# Mutations in a minibinder against a Planktothrix histidine kinase

The target was a multi-sensor signal transduction histidine kinase from Planktothrix, possibly a single domain of it. Its binding site ran along a helical surface and continued between two β-strands.

Target sequence: MKFWKKLLIDPCYQITLIYAITGGLWIAFSDHLLALLAHYPYSITVFQTIKGWFFILITSLLLYYLIRQETQRLQLSEKRYRDLFLNHPQPIGVYDLKTLKFLAVNEAAIAHYGYSESEFLKMTILDLCSPEESESFKLLMTSNAKSSDQKNLSKHRKKDGMLIDVEILSHQLQMILEPDILL

The starting binder had 71 residues, forming two helices and a C-terminal strand.

Starting sequence: MSRFELSFFGFFLFALLFLRRRRRRYERFEELLARVESGRYGRDRATVEAFAEIFADKFGKDVEVMIAYPQ

The predicted pose of the binder on its target:
């Protein structure tokens, strides 16, 4: 588990800290200016400072609570998808469209094909195909980039060299992200 | 004075809008997970399409997801 990475990219901490620090500095600055301009005793300035800190405290607590709830929901959803993927009864593979290298495999793929996860992540989809199917696959990927590639039947090679007939259900997706959300 | 308070209110509204956009993306992600759960043992194109959306977002790359059904 990458605990420190989650803390560094957790927007709950970042947004709450930025809000609290900015609000505190703003309140101190504005109260100092009021004290200089009004030339009044410190009792009025202290009361206004306490009101400002109370406002910042309440809004910071509310913001933290809202961010924490959204973060916890995202963590629960990540657990659900991991369980659905890893425990799926059929072999699943995910690979990069550019390099054809595997990015993720589930437990059924490891058990059925005989390769370890680390071995799969060093392989490409072409390493599972017969040499003839590898060439057809390469030609299809270079000549028909617009179509969604859906193979129904293929022959794959296990680690022990055995060829198996598999029916493949696949989908290609180009990543479409809204860049203003990622930052 | 009021300009500075408006600035903090603006930041608070920005934070709320940011959380609302994340919530909409999260709700779409949950919908994709529900489609996967409903069809996880069937030969359902919706399942492989949902995994493709999930993993493309997770890795930030163009991906292909395949499910193999050994004969």
């Amino acid at each position: 588990m990458k605990f420190w990475k989650k803390l560094l990219i957790d927007p709950c901490y970042q947004i709450t800290l930025i809000y609290a620090i900015t609000g505190g500095l703003w309140i101190a600055f504005s109260d100092h200016l009021l004290a200089l301009l009004a030339h009044y005793p410190y009792s009025i300035t202290v009361f206004q400072t306490i009101k400002g800190w109370f406002f910042i405290l309440i809004t910071s607590l509310l913001l933290y609570y809202l961010i924490r709830q959204e973060t916890q929901r995202l963590q629960l959803s990540e657990k659900r998808y991991r369980d659905l993927f890893l425990n799926h009864p059929q072999p699943i593979g995910v690979y990069d469209l550019k390099t054809l290298k595997f990015l993720a495999v589930n437990e059924a793929a490891i058990a059925h094909y005989g390769y370890s996860e680390s071995e799969f992540l060093k392989m490409t989809i072409l390493d599972l195909c017969s040499p003839e199917e590898s060439e057809s696959f390469k030609l299809l990927m270079t000549s028909n980039a617009k179509s969604s590639d859906q193979k129904n039947l293929s022959k794959h090679r296990k680690k022990d060299g055995m060829l198996i007939d598999v029916e493949i259900l696949s989908h290609q997706l180009q990543m479409i992200l809204e860049p203003d959300i990622l930052l | 004075m009021s300009r500075f308070e408006l600035s903090f209110f603006g930041f608070f509204l920005f934070a709320l809008l940011f959380l609302r956009r994340r919530r909409r993306r999260y709700e779409r992600f949950e919908e994709l997970l529900a489609r996967v759960e409903s069809g996880r043992y069937g030969r359902d194109r919706a399942t492989v399409e949902a995994f493709a959306e999930i993993f493309a977002d997770k890795f930030g790359k163009d991906v292909e997801v395949m499910i193999a059904y050994p004969q």

All structures and binding effects described here were computed, not measured. A script chose the mutations, and each design was compared with the parent sequence, meaning the best design up to that point. Mutated residues belong to the binder, and their contact partners to the target.

## Design 1: p.Val48Leu, p.Lys58Met, p.Asp62His, p.Val65His

In the binder's second helix, Val48 touched target Leu169, Ser170 and His171, while Lys58 grazed Tyr81. Loop residue Asp62 contacted Leu97, Gln174 and Met175, and strand residue Val65 lay against Val94 and shared a backbone hydrogen bond with His171.

Predicted affinity fell sharply. His65 lost that backbone bond, His62 lost the bond to Met175, and Leu48 kept only Leu169. A larger, polar ring at position 65 may have disturbed strand pairing, although its effect was not isolated.

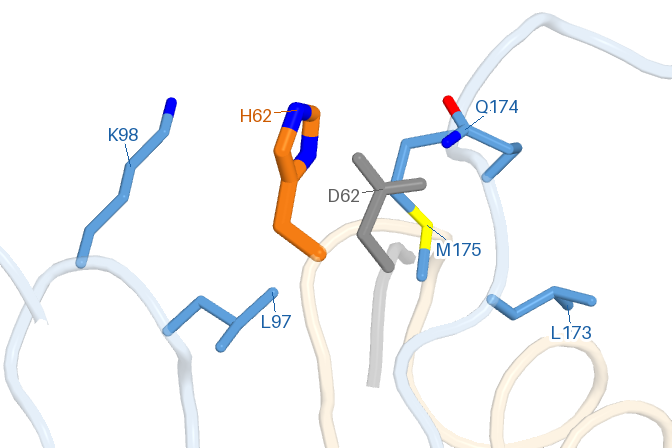
p.Asp62His, with the old side chain gray, the new one orange, and target residues including Leu97, Lys98 and Met175 blue. In every panel, a dashed line is a polar contact in that particular model; the text goes by what most predictions agree on, which may be fewer bonds.

## Design 2: p.Arg22Tyr, p.Arg25Gln, p.Val65Phe

Two first-helix arginines with only marginal contacts were replaced along with Val65, the partner of target Val94.

This design was a poorer predicted binder. Tyr22 reached target Pro11, Leu74 and Leu183, and Phe65 added Phe85 and Ile92, but binder Val48 lost target Ser170 and His171. The phenyl ring possibly crowded the second helix despite preserving the strand's backbone bond.

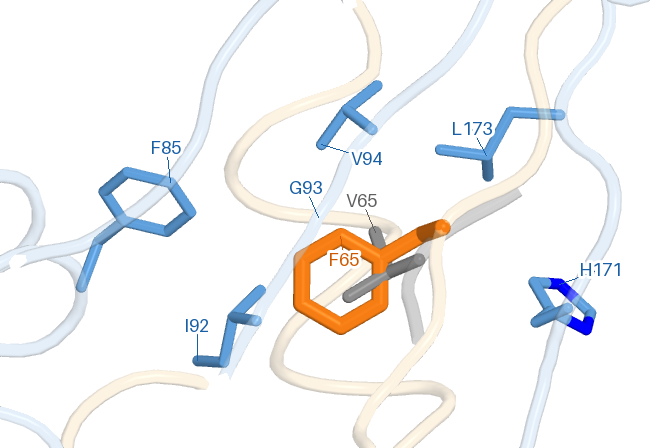
p.Val65Phe among target Phe85, Ile92, Val94 and His171.

## Design 3: p.Glu5Asp, p.Asp62Pro, p.Met66Gln, p.Tyr69Phe

Binder Glu5, in the first helix, grazed target Trp26, and Asp62 paired with Leu97. On the strand, Met66 met nonpolar Phe102, Ile125 and Ile168, while Tyr69 touched Gln90, Glu167 and Leu169.

Predicted affinity was essentially unchanged, and the parent sequence stayed. Pro62 kept its backbone bond and Phe69 its partners. Gln66 lost Phe102 and Ile125 but hydrogen-bonded to Tyr95, perhaps an even exchange.

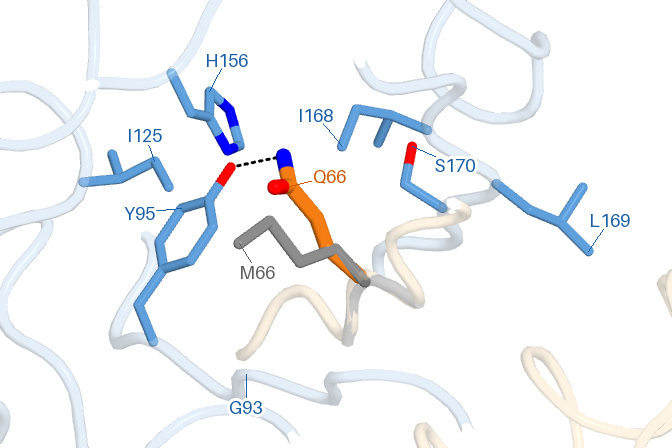
p.Met66Gln near target Tyr95, Ile125 and Ile168.

## Design 4: p.Val36Arg, p.Asp62Glu, p.Ile67Val

First-helix Val36 rested on target Leu84, Asp62 on Leu97 and Gln174, and strand residue Ile67 on Gln90 and Ile92.

The design ranked level with the parent sequence. Arg36 found no stable partner, whereas Glu62 and Val67 preserved their packing and strand pairing, which probably mattered more.

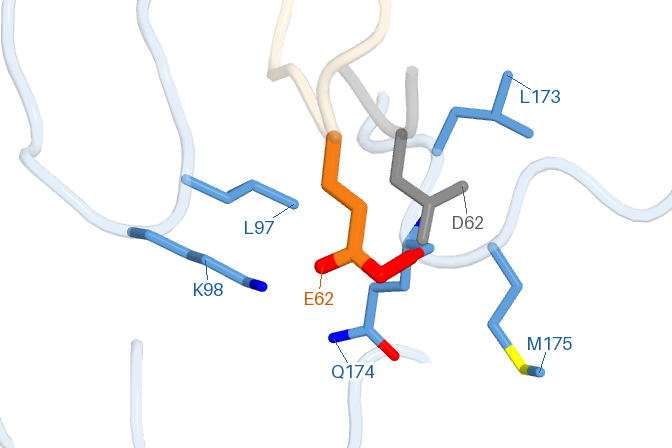
p.Asp62Glu beside target Leu97 and Gln174.

## Design 5: p.Phe8Leu, p.Phe11Met, p.Leu19Met, p.Glu64Asp

Along the first helix, Phe8 touched target Trp26, Phe11 touched Tyr19, and Leu19 met Leu66, Ile67 and Glu70. Strand residue Glu64 hydrogen-bonded to Tyr95, Ser170 and Gln172.

Neither a predicted gain nor a loss followed. Leu8 moved to target Phe55, Met11 disengaged, Met19 touched Ile15 and Glu70, and Asp64 still bonded to Tyr95. This end of the helix apparently tolerated alternative packing.

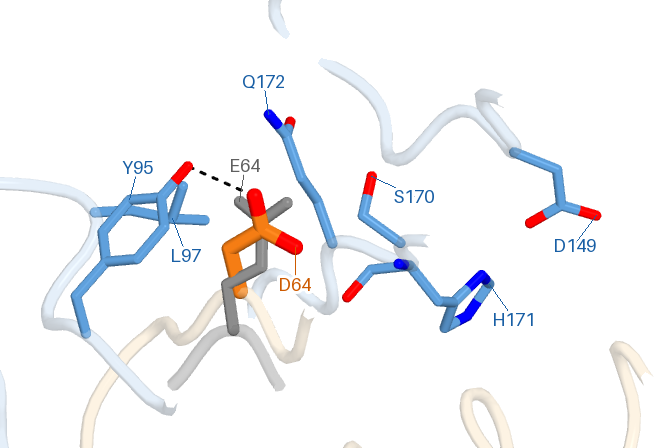
p.Glu64Asp with target Tyr95, His171 and Gln172.

## Design 6: p.Glu37Leu, p.Arg45Pro, p.Met66Gln, p.Ala68Ile

First-helix Glu37 formed a salt bridge with target Arg80, and second-helix Arg45 bonded to the Ser170 backbone. On the strand, Met66 touched Ile125 and Ile168, and Ala68 touched Val166.

Predicted affinity held steady. Gln66 again bonded to Tyr95, and Ile68 added packing against Pro91 and Tyr113. These contacts may have offset the polar bonds lost at positions 37 and 45.

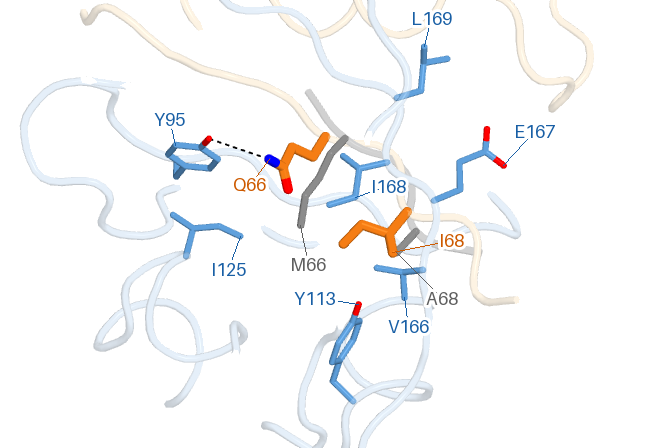
p.Met66Gln and p.Ala68Ile with target Tyr95, Tyr113 and Val166.

## Design 7: p.Phe11Lys, p.Leu33Lys, p.Val36Ala, p.Glu64Gln

In the first helix, Phe11 contacted target Tyr19, Leu33 met Ser77, Arg80 and Tyr81, and Val36 met Leu84. Glu64 bridged the two target strands.

The ranking scarcely moved. All three helix positions lost their contacts, suggesting that these were dispensable. Gln64 still hydrogen-bonded to Tyr95 and Ser170, so a negative charge seemed unnecessary there.

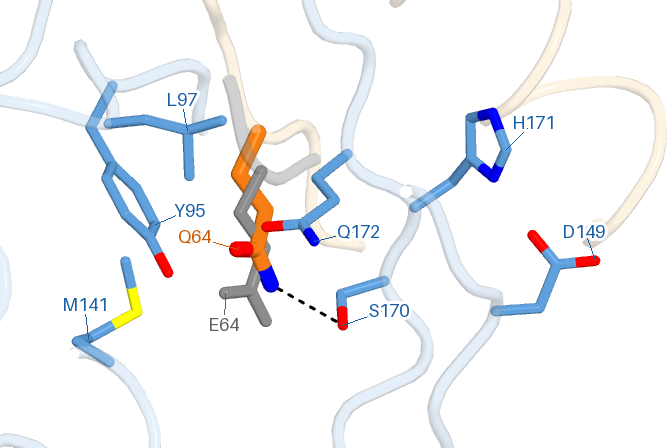
p.Glu64Gln near target Tyr95, Ser170 and Gln172.

## Design 8: p.Glu49Arg, p.Ala52Leu, p.Glu53Ile, p.Val65Ile

In the second helix, Glu49 and Ala52 lay against target His171, and Glu53 against Leu173. Val65 contacted Val94 from the strand.

The result was a predicted loss. Leu52 added Gln172 and Leu173, and Ile65 added Ile92, but binder Arg45 and Val48 both lost target Ser170. As in design 2, extra bulk may have displaced the second helix.

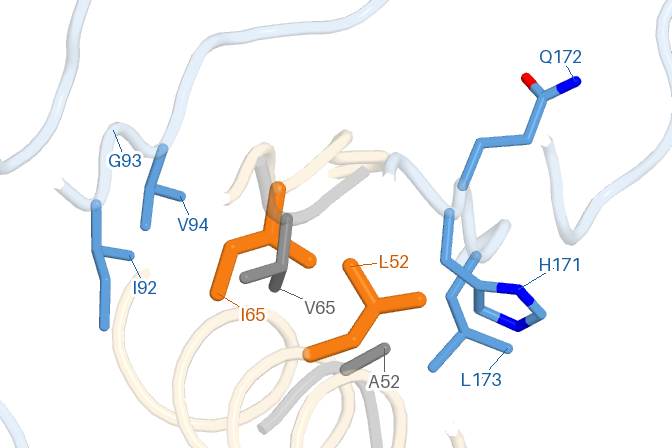
p.Val65Ile and p.Ala52Leu among target Ile92, Val94, His171 and Leu173.

## Design 9: p.Leu33Tyr, p.Lys61Asn, p.Glu64Leu

Leu33 sat against target Arg80 and Tyr81, loop residue Lys61 formed a salt bridge with Asp96, and Glu64 bonded to Tyr95, Ser170 and Gln172.

This was a comparable predicted binder, so the starting design remained the parent sequence. The salt bridge and the side-chain bonds at position 64 disappeared, while Tyr33 reached Leu84 and Leu64 reached Met141. Nonpolar packing plausibly compensated.

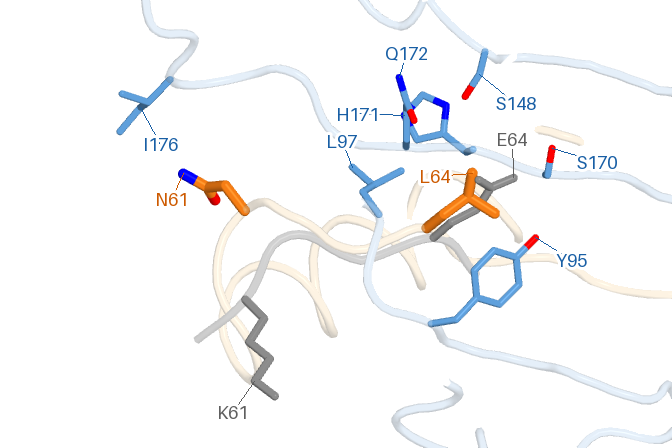
p.Glu64Leu and p.Lys61Asn with target Tyr95, Leu97 and Gln172.

## Design 10: p.Phe12Leu, p.Phe55Ala, p.Ala68Ile

First-helix Phe12 touched target Tyr19, Thr59, Leu62 and Leu63. Binder Phe55, in the second helix, lay on Phe85 and Val94, and Ala68 on Val166.

Predicted affinity rose, and this design became the parent sequence. Leu12 kept only Tyr19, Ala55 just brushed Val94, and Ile68 extended to Pro91 and Tyr113. Binder Arg40 also gained a bond to the target Asn87 backbone. Because Ile68 had brought no net gain in design 6, relief of aromatic crowding may have contributed, but no single mutation could be credited.

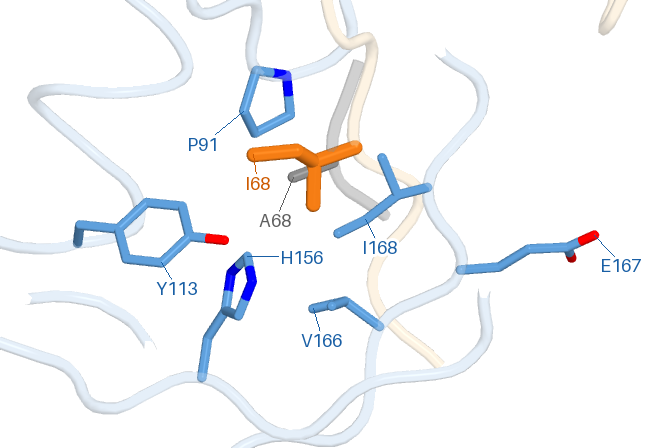
p.Ala68Ile beside target Pro91, Tyr113 and Val166.

## Design 11: p.Met1Ala, p.Arg45Ser, p.Phe59Ile

N-terminal Met1 grazed target Asp31. Arg45 now formed a salt bridge with Asp149 and bonded to the Gln150 and Ser170 backbones, while second-helix Phe59 covered Leu103 and Ala104.

The design ranked alongside the parent sequence. Ser45 gave up those bonds and Ile59 kept only Leu103. The arginine's interactions may have been worth little, as is common when water competes for them.

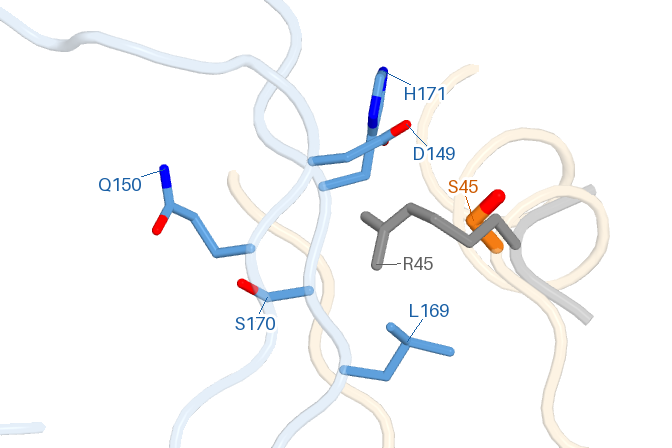
p.Arg45Ser near target Asp149, Gln150 and Ser170.

## Design 12: p.Phe29Met, p.Thr47Val, p.Asp62Pro, p.Met66Gln

First-helix Phe29 contacted target Ser77, Glu78 and Tyr81, and second-helix Thr47 skimmed His88. Asp62 paired with Leu97, and Met66 lay against Phe102, Ile125 and Ile168.

These mutations gave a predicted gain and were all carried forward. Met29 and Val47 made only faint contacts, Pro62 kept the pairing and possibly stiffened the loop, and Gln66 bonded to Tyr95. The last two had also appeared together in the neutral design 3, so the accompanying mutations or the new background probably mattered. The contacts did not settle which.

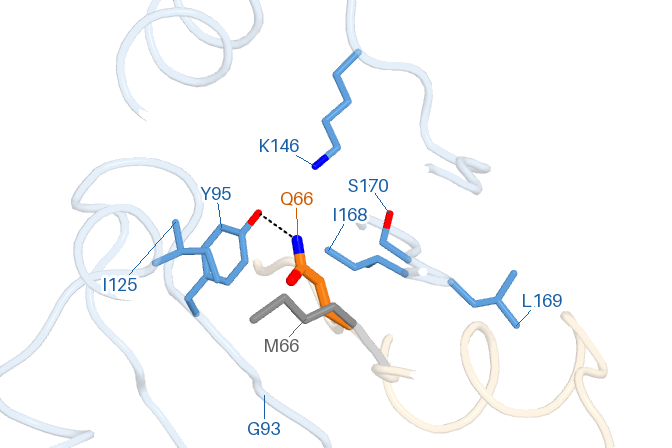
p.Met66Gln with target Tyr95, Ile168 and Ser170.

## Design 13: p.Arg20Phe, p.Arg45Pro, p.Phe59Tyr

First-helix Arg20 lightly touched target Cys12, Arg45 engaged Asp149, and Phe59 covered Leu103 and Ala104.

No appreciable change in affinity was predicted. Phe20 had no lasting partner and Pro45 lost the salt bridge, while Tyr59 bonded to the Leu103 backbone. Position 45 again appeared permissive.

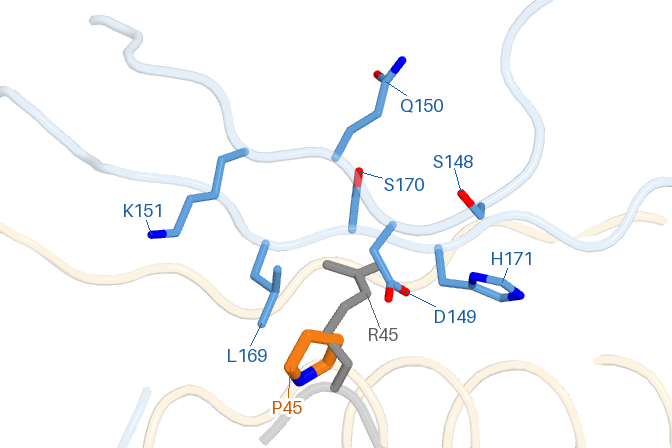
p.Arg45Pro near target Asp149 and Leu169.

## Design 14: p.Glu49Arg, p.Phe59Tyr, p.Lys61Arg

Glu49 touched target His171 close to the similarly charged Asp149, Phe59 rested on Leu103 and Ala104, and Lys61 paired with Asp96.

Predicted affinity stayed about the same. Tyr59 bonded to Leu103, and Arg61 preserved its salt bridge. Arg49 formed a bridge to target Asp149 as binder Arg45 lost its own, suggesting that one arginine simply replaced the other.

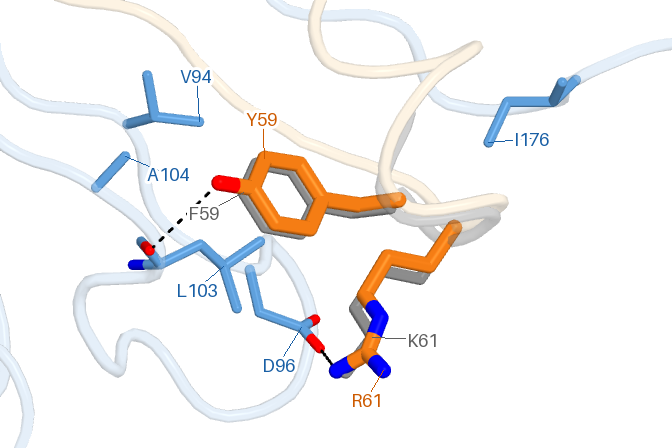
p.Lys61Arg and p.Phe59Tyr beside target Asp96, Leu103 and Ala104.

## Design 15: p.Arg22Leu, p.Glu37Ala, p.Arg45Pro

Arg22 lay against target Leu74, while Glu37 and Arg45 formed salt bridges with Arg80 and Asp149, respectively.

The design ranked about equally, and the parent sequence was retained. Leu22 touched Glu70 and Leu74, and both bridges vanished, which implied that they contributed little or that the added packing compensated.

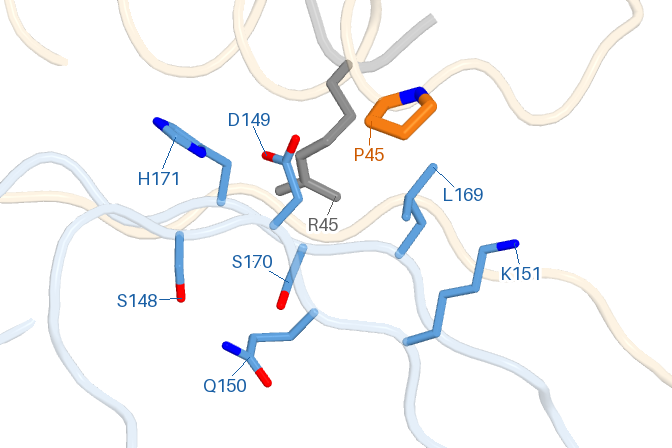
p.Arg45Pro with target Asp149, Gln150 and Ser170.

## The resulting binder

Design 12 was the best overall, ranking higher than the start and having a confidently predicted interface. It carried p.Phe12Leu, p.Phe29Met, p.Thr47Val, p.Phe55Ala, p.Asp62Pro, p.Met66Gln and p.Ala68Ile.

Final sequence: MSRFELSFFGFLLFALLFLRRRRRRYERMEELLARVESGRYGRDRAVVEAFAEIAADKFGKPVEVQIIYPQ

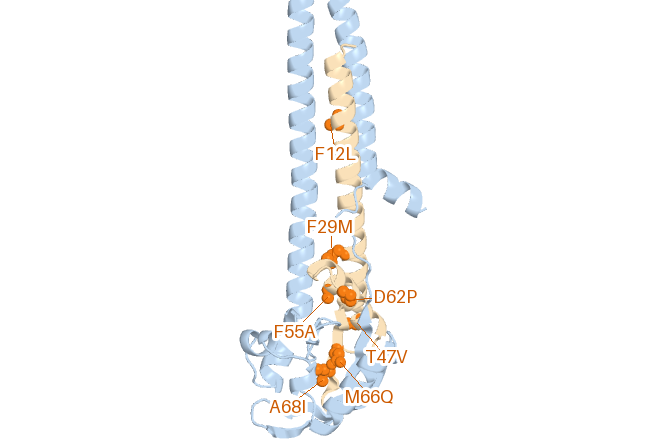
The whole final complex, with the target pale blue, the binder pale orange and side chains differing from the start as orange spheres.

## What the predictions favored

The predictions favored a binder whose residues 62–71 paired through their backbone with two target segments, Pro91–Leu97 and Asp165–Leu173. Compact valine suited position 65. Proline at 62, glutamine at 66 facing target Tyr95, and isoleucine at 68 facing target Tyr113 belonged to improved combinations, though each also appeared in neutral ones. Position 64 accepted acidic, amide or aliphatic side chains.

Beside this strand, the favored second helix placed small nonpolar residues at 48, 52 and 55 against target His171 and Val94, with binder Phe51 on target Tyr81, Phe85 and Ile92. The first helix tolerated varied packing, and the salt bridges from binder positions 37, 45 and 61 appeared replaceable.

The main thing to avoid was added bulk where the strand and second helix met the target. Every design with a larger residue at 65 lost predicted affinity, even when it gained contacts, although other mutations always accompanied that change.